Nanobody variants against an RsuA/RluA-like pseudouridine synthase

The surface this nanobody covers is built mostly from loops, with some helix alongside, and it mixes charged and polar side chains with aromatic and aliphatic ones. It belongs to a pseudouridine synthase RsuA/RluA-like domain-containing protein from Verrucomicrobiota.

Target sequence: MLNNNEAPLVVLEDFLSWILFEDNDLLVLDKPAWLVCHPSKNGPWSSLVGVTKEYLGVDSIHLVSRLDRETSGVVMLAKHRKAASFWQKGVEQRNVRRQYLAILKGEMTEESEISTFIGNDPDSKVFVKQRVTQESRKSQKAITCFEPLKFGNGHTFCRVTTKTGRKHQIRVHANYIGHEIIGDKLYGSSDSYYLSFCQGGWSDKWIKELGMKRQALHGNKLAHQENGQNFSAPLPSDMKEYLKKSVGWQPKEVEEVIKGAGQELSCR

Starting nanobody: QLQLVESGGGLVQAGGSMRLSCAASGTGIVSGIGWHRQAPGKQRELVAKILGDKTNYDDSVKGRFTISRDNTKNTVYLQMNSLKVEDTAVYYCAAEDYDTDEFEYWGQGTQVTVSS

Computed backbone of the complex, before any changes:
């Protein structure tokens, strides 16, 4: 469902396959790309929150963590306010860590920690676009750690860790350091892919420049550092296939680096 | 900065028609544009939205209202037919965030009054 004319509709069997963990307090899901977290006006089967309410038979659910539409991976929903408050406090106190896997343009040979302020980009034609800015009351500190796991053939497969969750943070910082995320329509050479996509949908000619139809970004782990709870989502097939077929890395090497990426948090 | 400017409102008799326009300046349409309305003493409600070629309508206006987009003018329209007195409201244009489906940027509104 890459047609901008339709939100994807969730099939219940697929939704059940996304469940990573469920207890009385939490439902943790492996969100597919293209599905928004927040409720959508296209009906309950067109958003993660909407489907979760239908699945649980409840009127409300608390979205504790969220991912952008085109980002895949771990999303946490709290079943009641007490659980929501616990995890939100953990986020605010930097006791909740999120790990991502990303495919970056160019070859990044060294890990780096990027600590900047991020705010709105007033010079962009895209009103939601963010940028690295100076400290001000209109900007927020953002800290992102990039650890290259494998590089070659003009690409980097990268473990990315965040202690903050600013809007588009990883995408902004990847572009800032000169290694934009593959498939990112907004953070790269121009705003034109994003604007054209929003107006007329995908054009097949874009694949040569973008590499993928969506940003190659996957939230593969979410962990609470004090209580030891952690949740993991496997790298999705579209990102695996891109590494093997488009980047041209040997399948055995790809599987080994993916296996290693899932075993520990990096860069502090 | 994104600016959304509504126009085309005014007074119309019940059963009549009216076309509202929402012009975006300073930036393009990022995700979708929605029309909301707020009748006196009521909460603001989504009336219609458009993302690319996909449209969605509130049940109260289906078959009477049509939302459309002119990408060359960066403008979204709401064609309102068979207007009823209960359609009287301030109509707001708003831009939707592509990544969240939340409406975050709002115009100042245009008054539509349907007289009996």
């Amino acid at each position: 469902m890459l047609n901008n004319n339709e939100a994807p509709l969730v099939v219940l069997e697929d939704f059940l396959s996304w469940i990573l963990f469920e207890d009385n307090d939490l439902l943790v899901l492996d969100k597919p790309a293209w599905l928004v977290c927040h409720p959508s006006k296209n009906g309950p089967w067109s958003s993660l929150v909407g489907v979760t309410k239908e699945y649980l038979g409840v009127d409300s659910i608390h979205l504790v963590s969220r991912l952008d539409r085109e980002t895949s991976g771990v999303v946490m929903l709290a079943k009641h306010r007490k659980a929501a408050s616990f995890w939100q406090k953990g986020v605010e106190q930097r006791n909740v860590r999120r790990q991502y896997l990303a495919i970056l343009k160019g070859e990044m040979t060294e890990e780096s920690e990027i600590s900047t302020f991020i705010g709105n980009d007033p010079d962009s034609k895209v009103f939601v676009k963010q940028r690295v800015t100076q400290e001000s009351r209109k900007s927020q500190k953002a800290i992102t750690c990039f650890e290259p796991l494998k590089f070659g053939n003009g690409h980097t497969f990268c473990r990315v860790t965040t202690k903050t969750g600013r809007k588009h943070q990883i995408r902004v910082h990847a572009n800032y350091i000169g290694h934009e995320i593959i498939g990112d329509k907004l953070y790269g050479s121009s705003d034109s892919y994003y604007l054209s996509f929003c107006q007329g949908g995908w054009s097949d000619k874009w694949i040569k420049e973008l590499g993928m139809k969506r940003q190659a970004l996957h939230g593969n782990k979410l962990a609470h550092q004090e209580n030891g709870q952690n949740f993991s989502a496997p790298l999705p097939s579209d990102m695996k296939e891109y590494l093997k077929k488009s980047v041209g890395w040997q399948p055995k090497e790809v599987e080994e680096v993916i296996k290693g990426a899932g075993q520990e948090l990096s860069c502090r | 900065q994104l600016q959304l400017v509504e126009s085309g409102g005014g007074l119309v008799q019940a059963g009549g028609s009216m076309r509202l326009s929402c012009a975006a300046s300073g930036t393009g349409i990022v995700s979708g544009i929605g029309w909301h309305r707020q009748a006196p003493g009521k909460q603001r409600e989504l009336v219609a939205k458009i993302l690319g070629d996909k449209t969605n309508y509130d049940d109260s206006v289906k078959g009477r209202f049509t939302i459309s987009r002119d990408n060359t003018k960066n403008t979204v329209y709401l064609q309102m037919n068979s207007l009823k007195v209960e359609d009287t409201a301030v109509y707001y244009c708003a831009a939707e965030d592509y990544d969240t489906d939340e409406f975050e940027y709002w115009g100042q509104g245009t008054q539509v009054t349907v007289s009996s």

All structures and shifts in binding described here are computed, not measured. Numbering is sequential along each chain and follows no antibody scheme. Each variant makes one change to the current lead, initially the starting nanobody, and is compared with it.

Tyr98→Lys, in the binder's CDR3, is predicted to be harmful. An aromatic ring gives way to a flexible, positive side chain, but neither design can be placed reliably on the target, so no contacts explain the result.

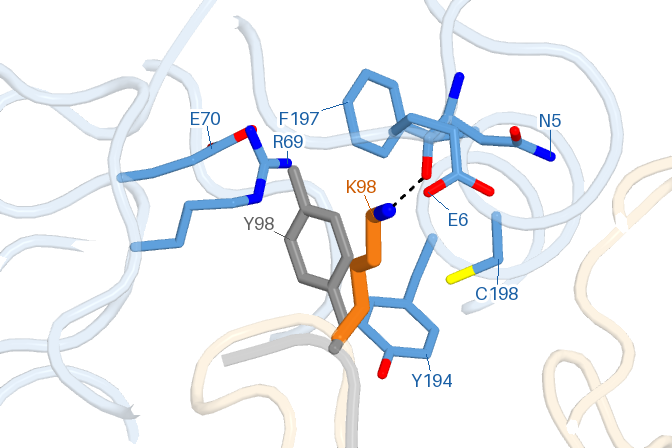
Tyr98→Lys near target Arg69, Tyr194 and Phe197, with the old side chain gray, the new one orange and target residues blue. In every panel, a dashed line is a polar contact in that particular model; the description keeps to bonds found in a majority of the models.

With Glu96→Leu, also in CDR3, the modelled interface improves, and this variant becomes the current lead. The nanobody now takes a credible position, in which Leu96 only grazes the target's Val128 and Tyr194. Removing a charge near these hydrophobic groups may matter more than any new packing.

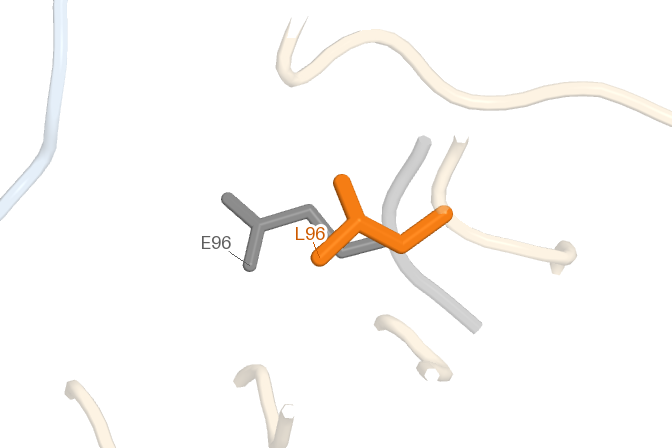
Glu96→Leu, with no target residue near enough to draw.

Asn56→Tyr in CDR2 is predicted to be harmless but offers no gain, so Asn56 stays. A hydrogen bond to target Asn42 is traded for packing against target Lys41, while binder Tyr98 loses contact with target Asn5. These effects appear to cancel.

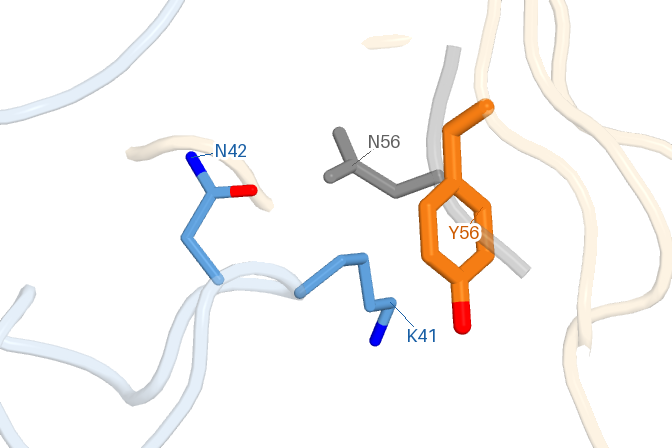
Asn56→Tyr beside target Lys41 and Asn42.

After Asp99→Leu in CDR3, the modelled interface deteriorates sharply. Although it sits against the like-charged Asp68 of the target, the aspartate makes a salt bridge with Arg171, a hydrogen bond to His168 and a main-chain hydrogen bond with Arg69. Leucine can supply neither polar side-chain interaction, probably why this variant has no dependable placement.

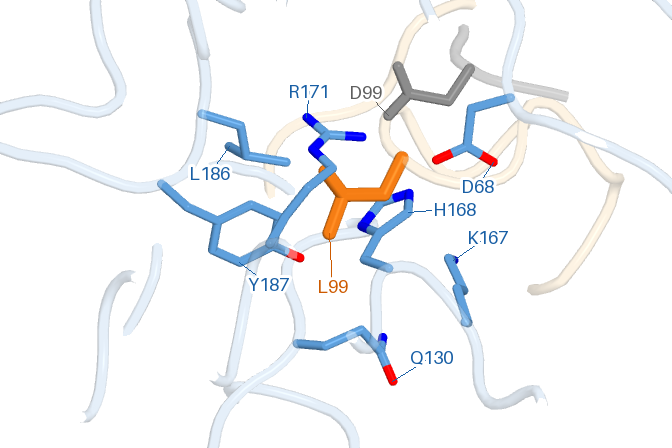
Asp99→Leu overlaid on the earlier pose, near target Asp68, His168 and Arg171.

Lys54→Arg in CDR2 is predicted to be helpful and is carried forward. The lysine lies against target Glu6, whereas the arginine rests on target Asn5, which binder Tyr98 no longer contacts. The flat guanidinium group may offer a better surface to the asparagine.

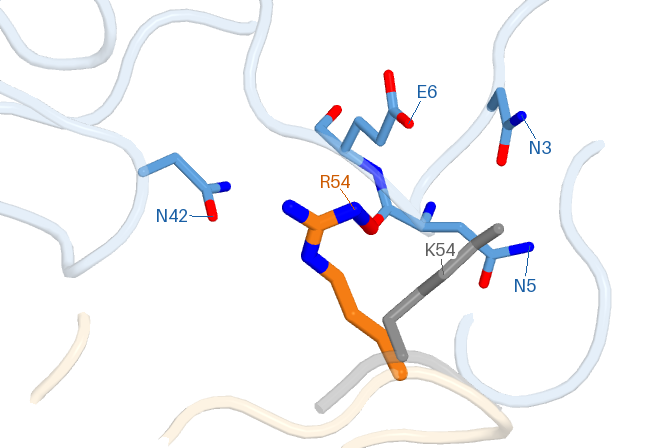
Lys54→Arg near target Asn3, Asn5, Glu6 and Asn42.

Ala95→Lys, at the base of CDR3, is predicted to be very harmful. The alanine sits against the target's Phe127, and with lysine there the nanobody has no well-defined position. A long, charged side chain probably cannot fit this close hydrophobic contact.

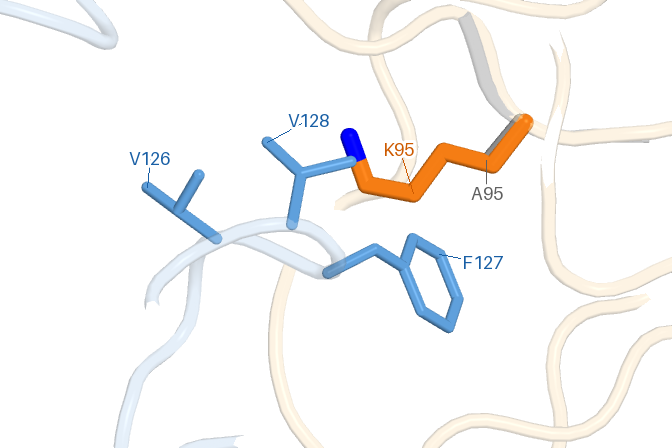
Ala95→Lys overlaid on the earlier pose, near target Val126, Phe127 and Val128.

With Arg54→Ser in CDR2, the modelled interface deteriorates. Arginine's packing on target Asn5 dwindles to glancing contacts with Asn3 and Asn5, suggesting that serine lacks the reach. Farther away, binder Leu4 and Ala24 come off target Phe127, and binder Ile29 stops packing against target Lys125.

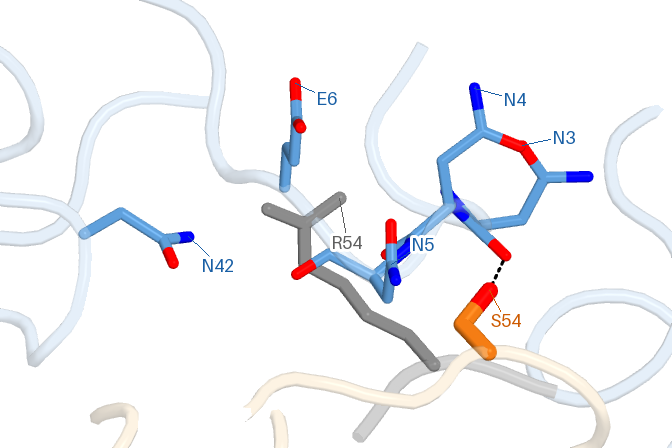
Arg54→Ser near target Asn3, Asn4, Asn5 and Glu6.

Asp99→Lys reverses a charge in CDR3 and is predicted to be severely harmful. Lysine cannot replace the salt bridge to target Arg171 and would be expected to repel that residue. As with leucine, no reliable pose remains, which points to a need for the carboxylate.

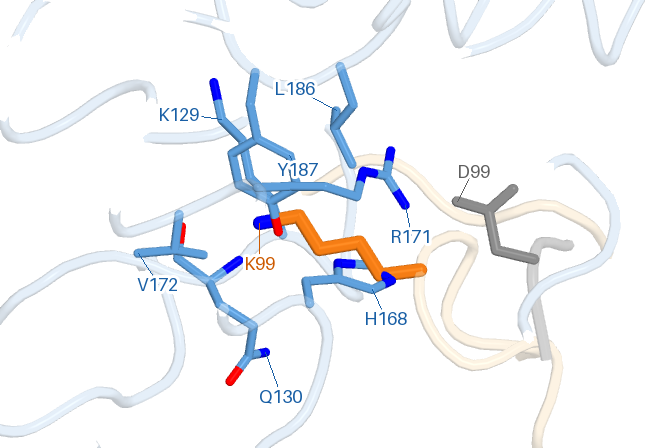
Asp99→Lys overlaid on the earlier pose, near target His168, Arg171 and Tyr187.

Asp101→Ile, further along CDR3, makes the modelled interface deteriorate markedly. The aspartate leans on the target's Val36 and forms a salt bridge with its Arg69, while the isoleucine variant cannot be positioned with confidence. A hydrophobic side chain might suit the valine, but it would leave the arginine without this partner.

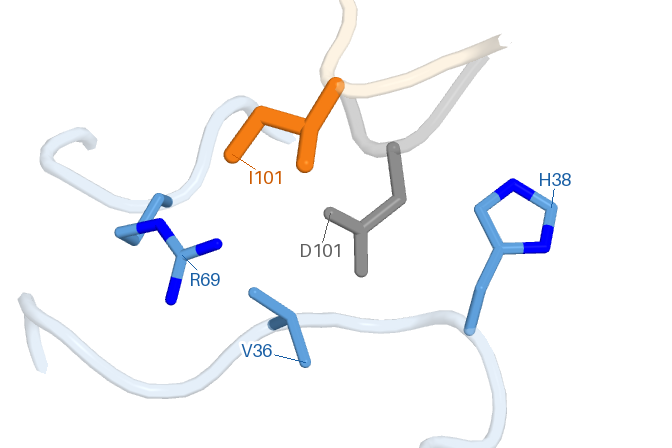
Asp101→Ile overlaid on the earlier pose, near target Val36, His38 and Arg69.

Ser31→Pro in CDR1 improves the modelled interface and joins the current lead. Serine only brushes target Leu195, whereas proline packs against both Leu195 and Cys198. Its nonpolar ring plausibly suits this helical patch and may also stiffen the loop. Elsewhere, binder Thr27 gains a hydrogen bond to the backbone of target Lys125 as binder Ile29 loses one. The binder's Leu51 settles onto target Asn5, and its Leu4 and Ala24 leave target Phe127.

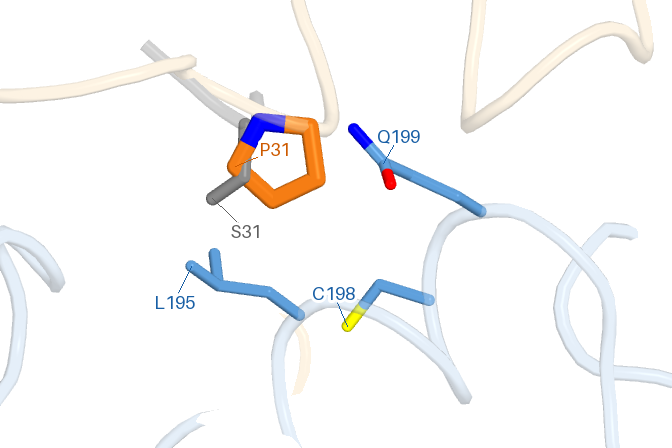
Ser31→Pro beside target Leu195, Cys198 and Gln199.

Gly52→Thr in CDR2 is predicted to be strongly harmful. Glycine skims the target's Asn5, Cys198 and Gln199, and threonine presses against the latter two. Binder Tyr98 gains a hydrogen bond to target Glu70, but binder Pro31 loses its packing on target Leu195. The added bulk may prop the nanobody off the helix, or the loop may need glycine's backbone freedom.

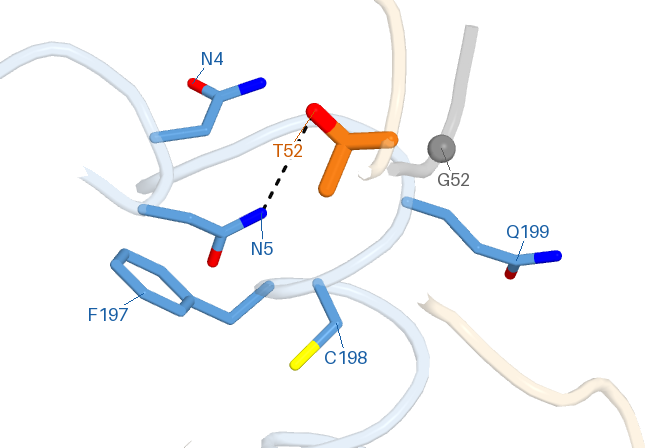
Gly52→Thr near target Asn5, Cys198 and Gln199.

With Asp101→Ser in CDR3, the modelled interface deteriorates. Contact with target Val36 survives, but the salt bridge to target Arg69 becomes a hydrogen bond from a neutral hydroxyl. That seems only a partial substitute, even with a new hydrogen bond from binder Tyr98 to the backbone of target Asn5.

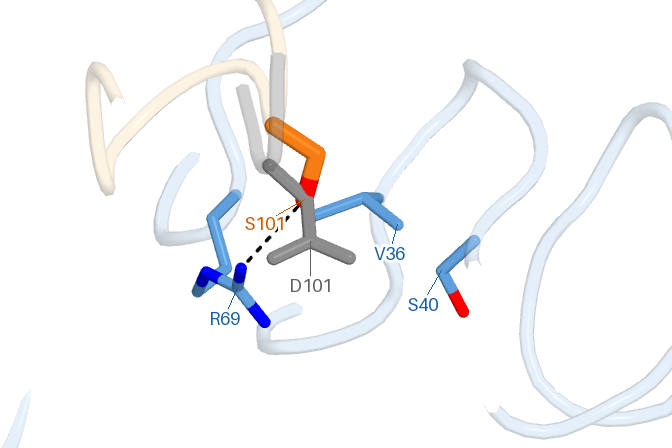
Asp101→Ser near target Val36, Ser40 and Arg69.

Leu51→Asn in CDR2 leaves the modelled interface about as good as before, and the current lead keeps leucine. Both residues pack against target Asn5 and hydrogen-bond to it, which may explain the tolerance. Extra contacts from binder Tyr98 to target Glu70 and from binder Asp99 to target His168 bring no net benefit.

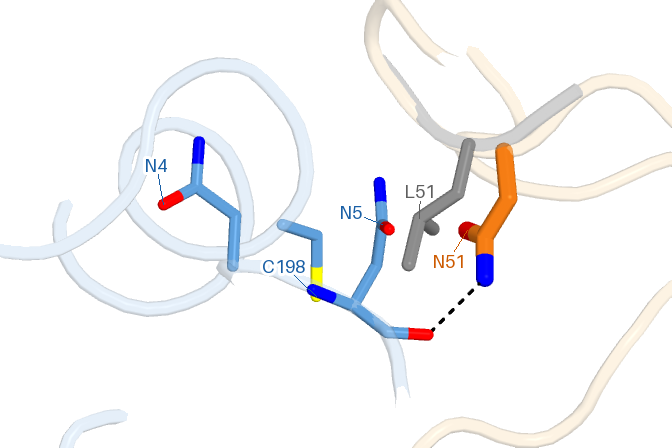
Leu51→Asn near target Asn4, Asn5 and Cys198.

Leu96→Met in CDR3 is predicted to be harmful. In these models either side chain makes only marginal contact with target Phe127, so the contacts do not explain the difference. Branched leucine may support the loop better than the more flexible methionine.

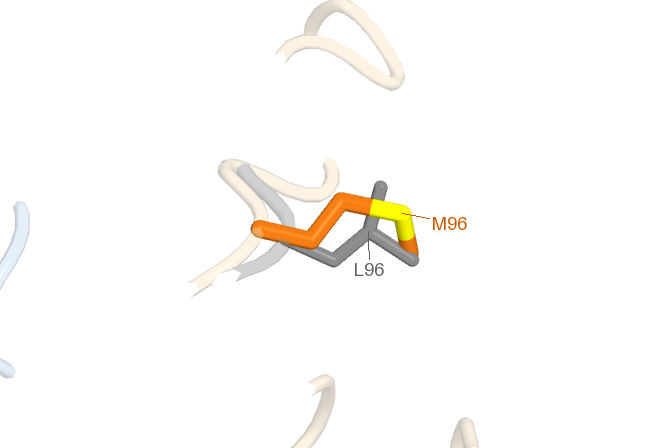
Leu96→Met, with no target residue within drawing distance.

Asp99→Glu in CDR3 is predicted to be harmless, though no better, and is not adopted. Glutamate preserves the bonds to target Arg171, His168 and Arg69, remains near Asp68, and packs against Tyr194 instead of Asp68. Set beside leucine and lysine, it suggests that negative charge matters more here than exact length.

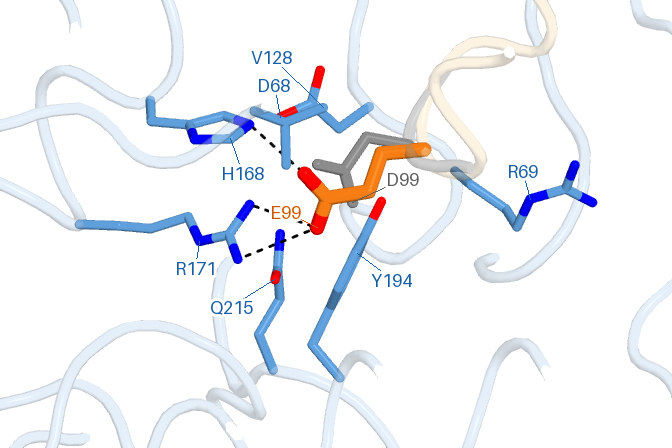
Asp99→Glu among target Asp68, Arg69, His168, Arg171 and Tyr194.

Asp101→Thr in CDR3 is predicted to be highly harmful. Threonine still touches target Val36 but makes no bond to target Arg69. Binder Thr27 also moves its hydrogen bond from target Lys125 to Pro122, binder Ile29 returns to Lys125, and binder Leu51 loses its packing on target Asn5. Threonine and isoleucine both cost more than serine, perhaps because they branch near the backbone and fail to engage the arginine.

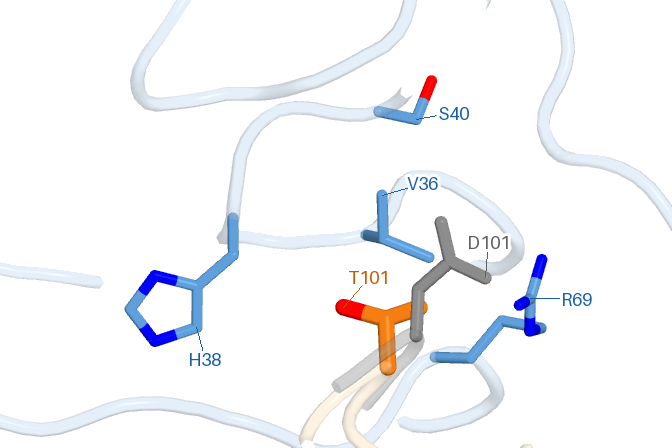
Asp101→Thr near target Val36, His38, Ser40 and Arg69.

The best design overall carries Glu96→Leu, Lys54→Arg and Ser31→Pro. Its modelled interface is far better than the starting nanobody's, although confidence in that structure is only moderate.

Final nanobody: QLQLVESGGGLVQAGGSMRLSCAASGTGIVPGIGWHRQAPGKQRELVAKILGDRTNYDDSVKGRFTISRDNTKNTVYLQMNSLKVEDTAVYYCAALDYDTDEFEYWGQGTQVTVSS

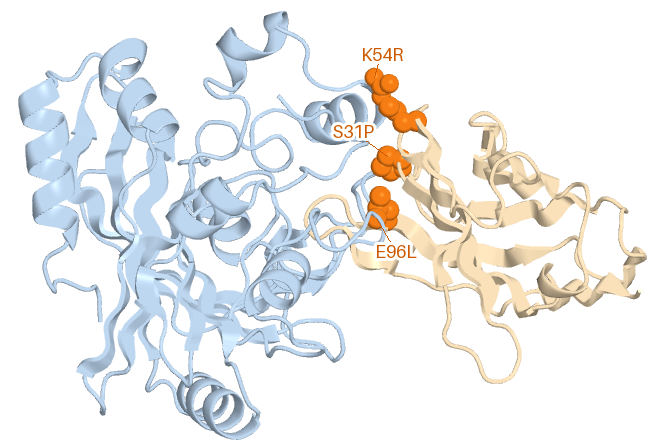
The whole final complex, with the target pale blue, the binder pale orange and side chains that differ from the start as orange spheres.

For this target, the predictions favor an acidic CDR3 facing the basic residues of the site. Binder position 99 needs a carboxylate, either Asp or Glu, for target Arg171, and position 101 does best with Asp for target Arg69. Further salt bridges, untested by any variant, join binder Asp97 and Glu104 to target Lys167 and binder Glu102 to target Arg66.

Around these charges, the models favor close nonpolar packing: a small Ala95 against target Phe127, Pro31 against target Leu195 and Cys198, and an aromatic Tyr98 against target Arg69, Tyr194 and Phe197. At binder position 96, leucine is preferred to glutamate or methionine despite little direct contact. In CDR2, glycine at 52 and arginine at 54 fare best, while 51 and 56 each tolerate the one alternative tried. The changes predicted to be most worth avoiding are loss of the negative charge at 99 or 101, lysine at 95 or 98, and added bulk at 52.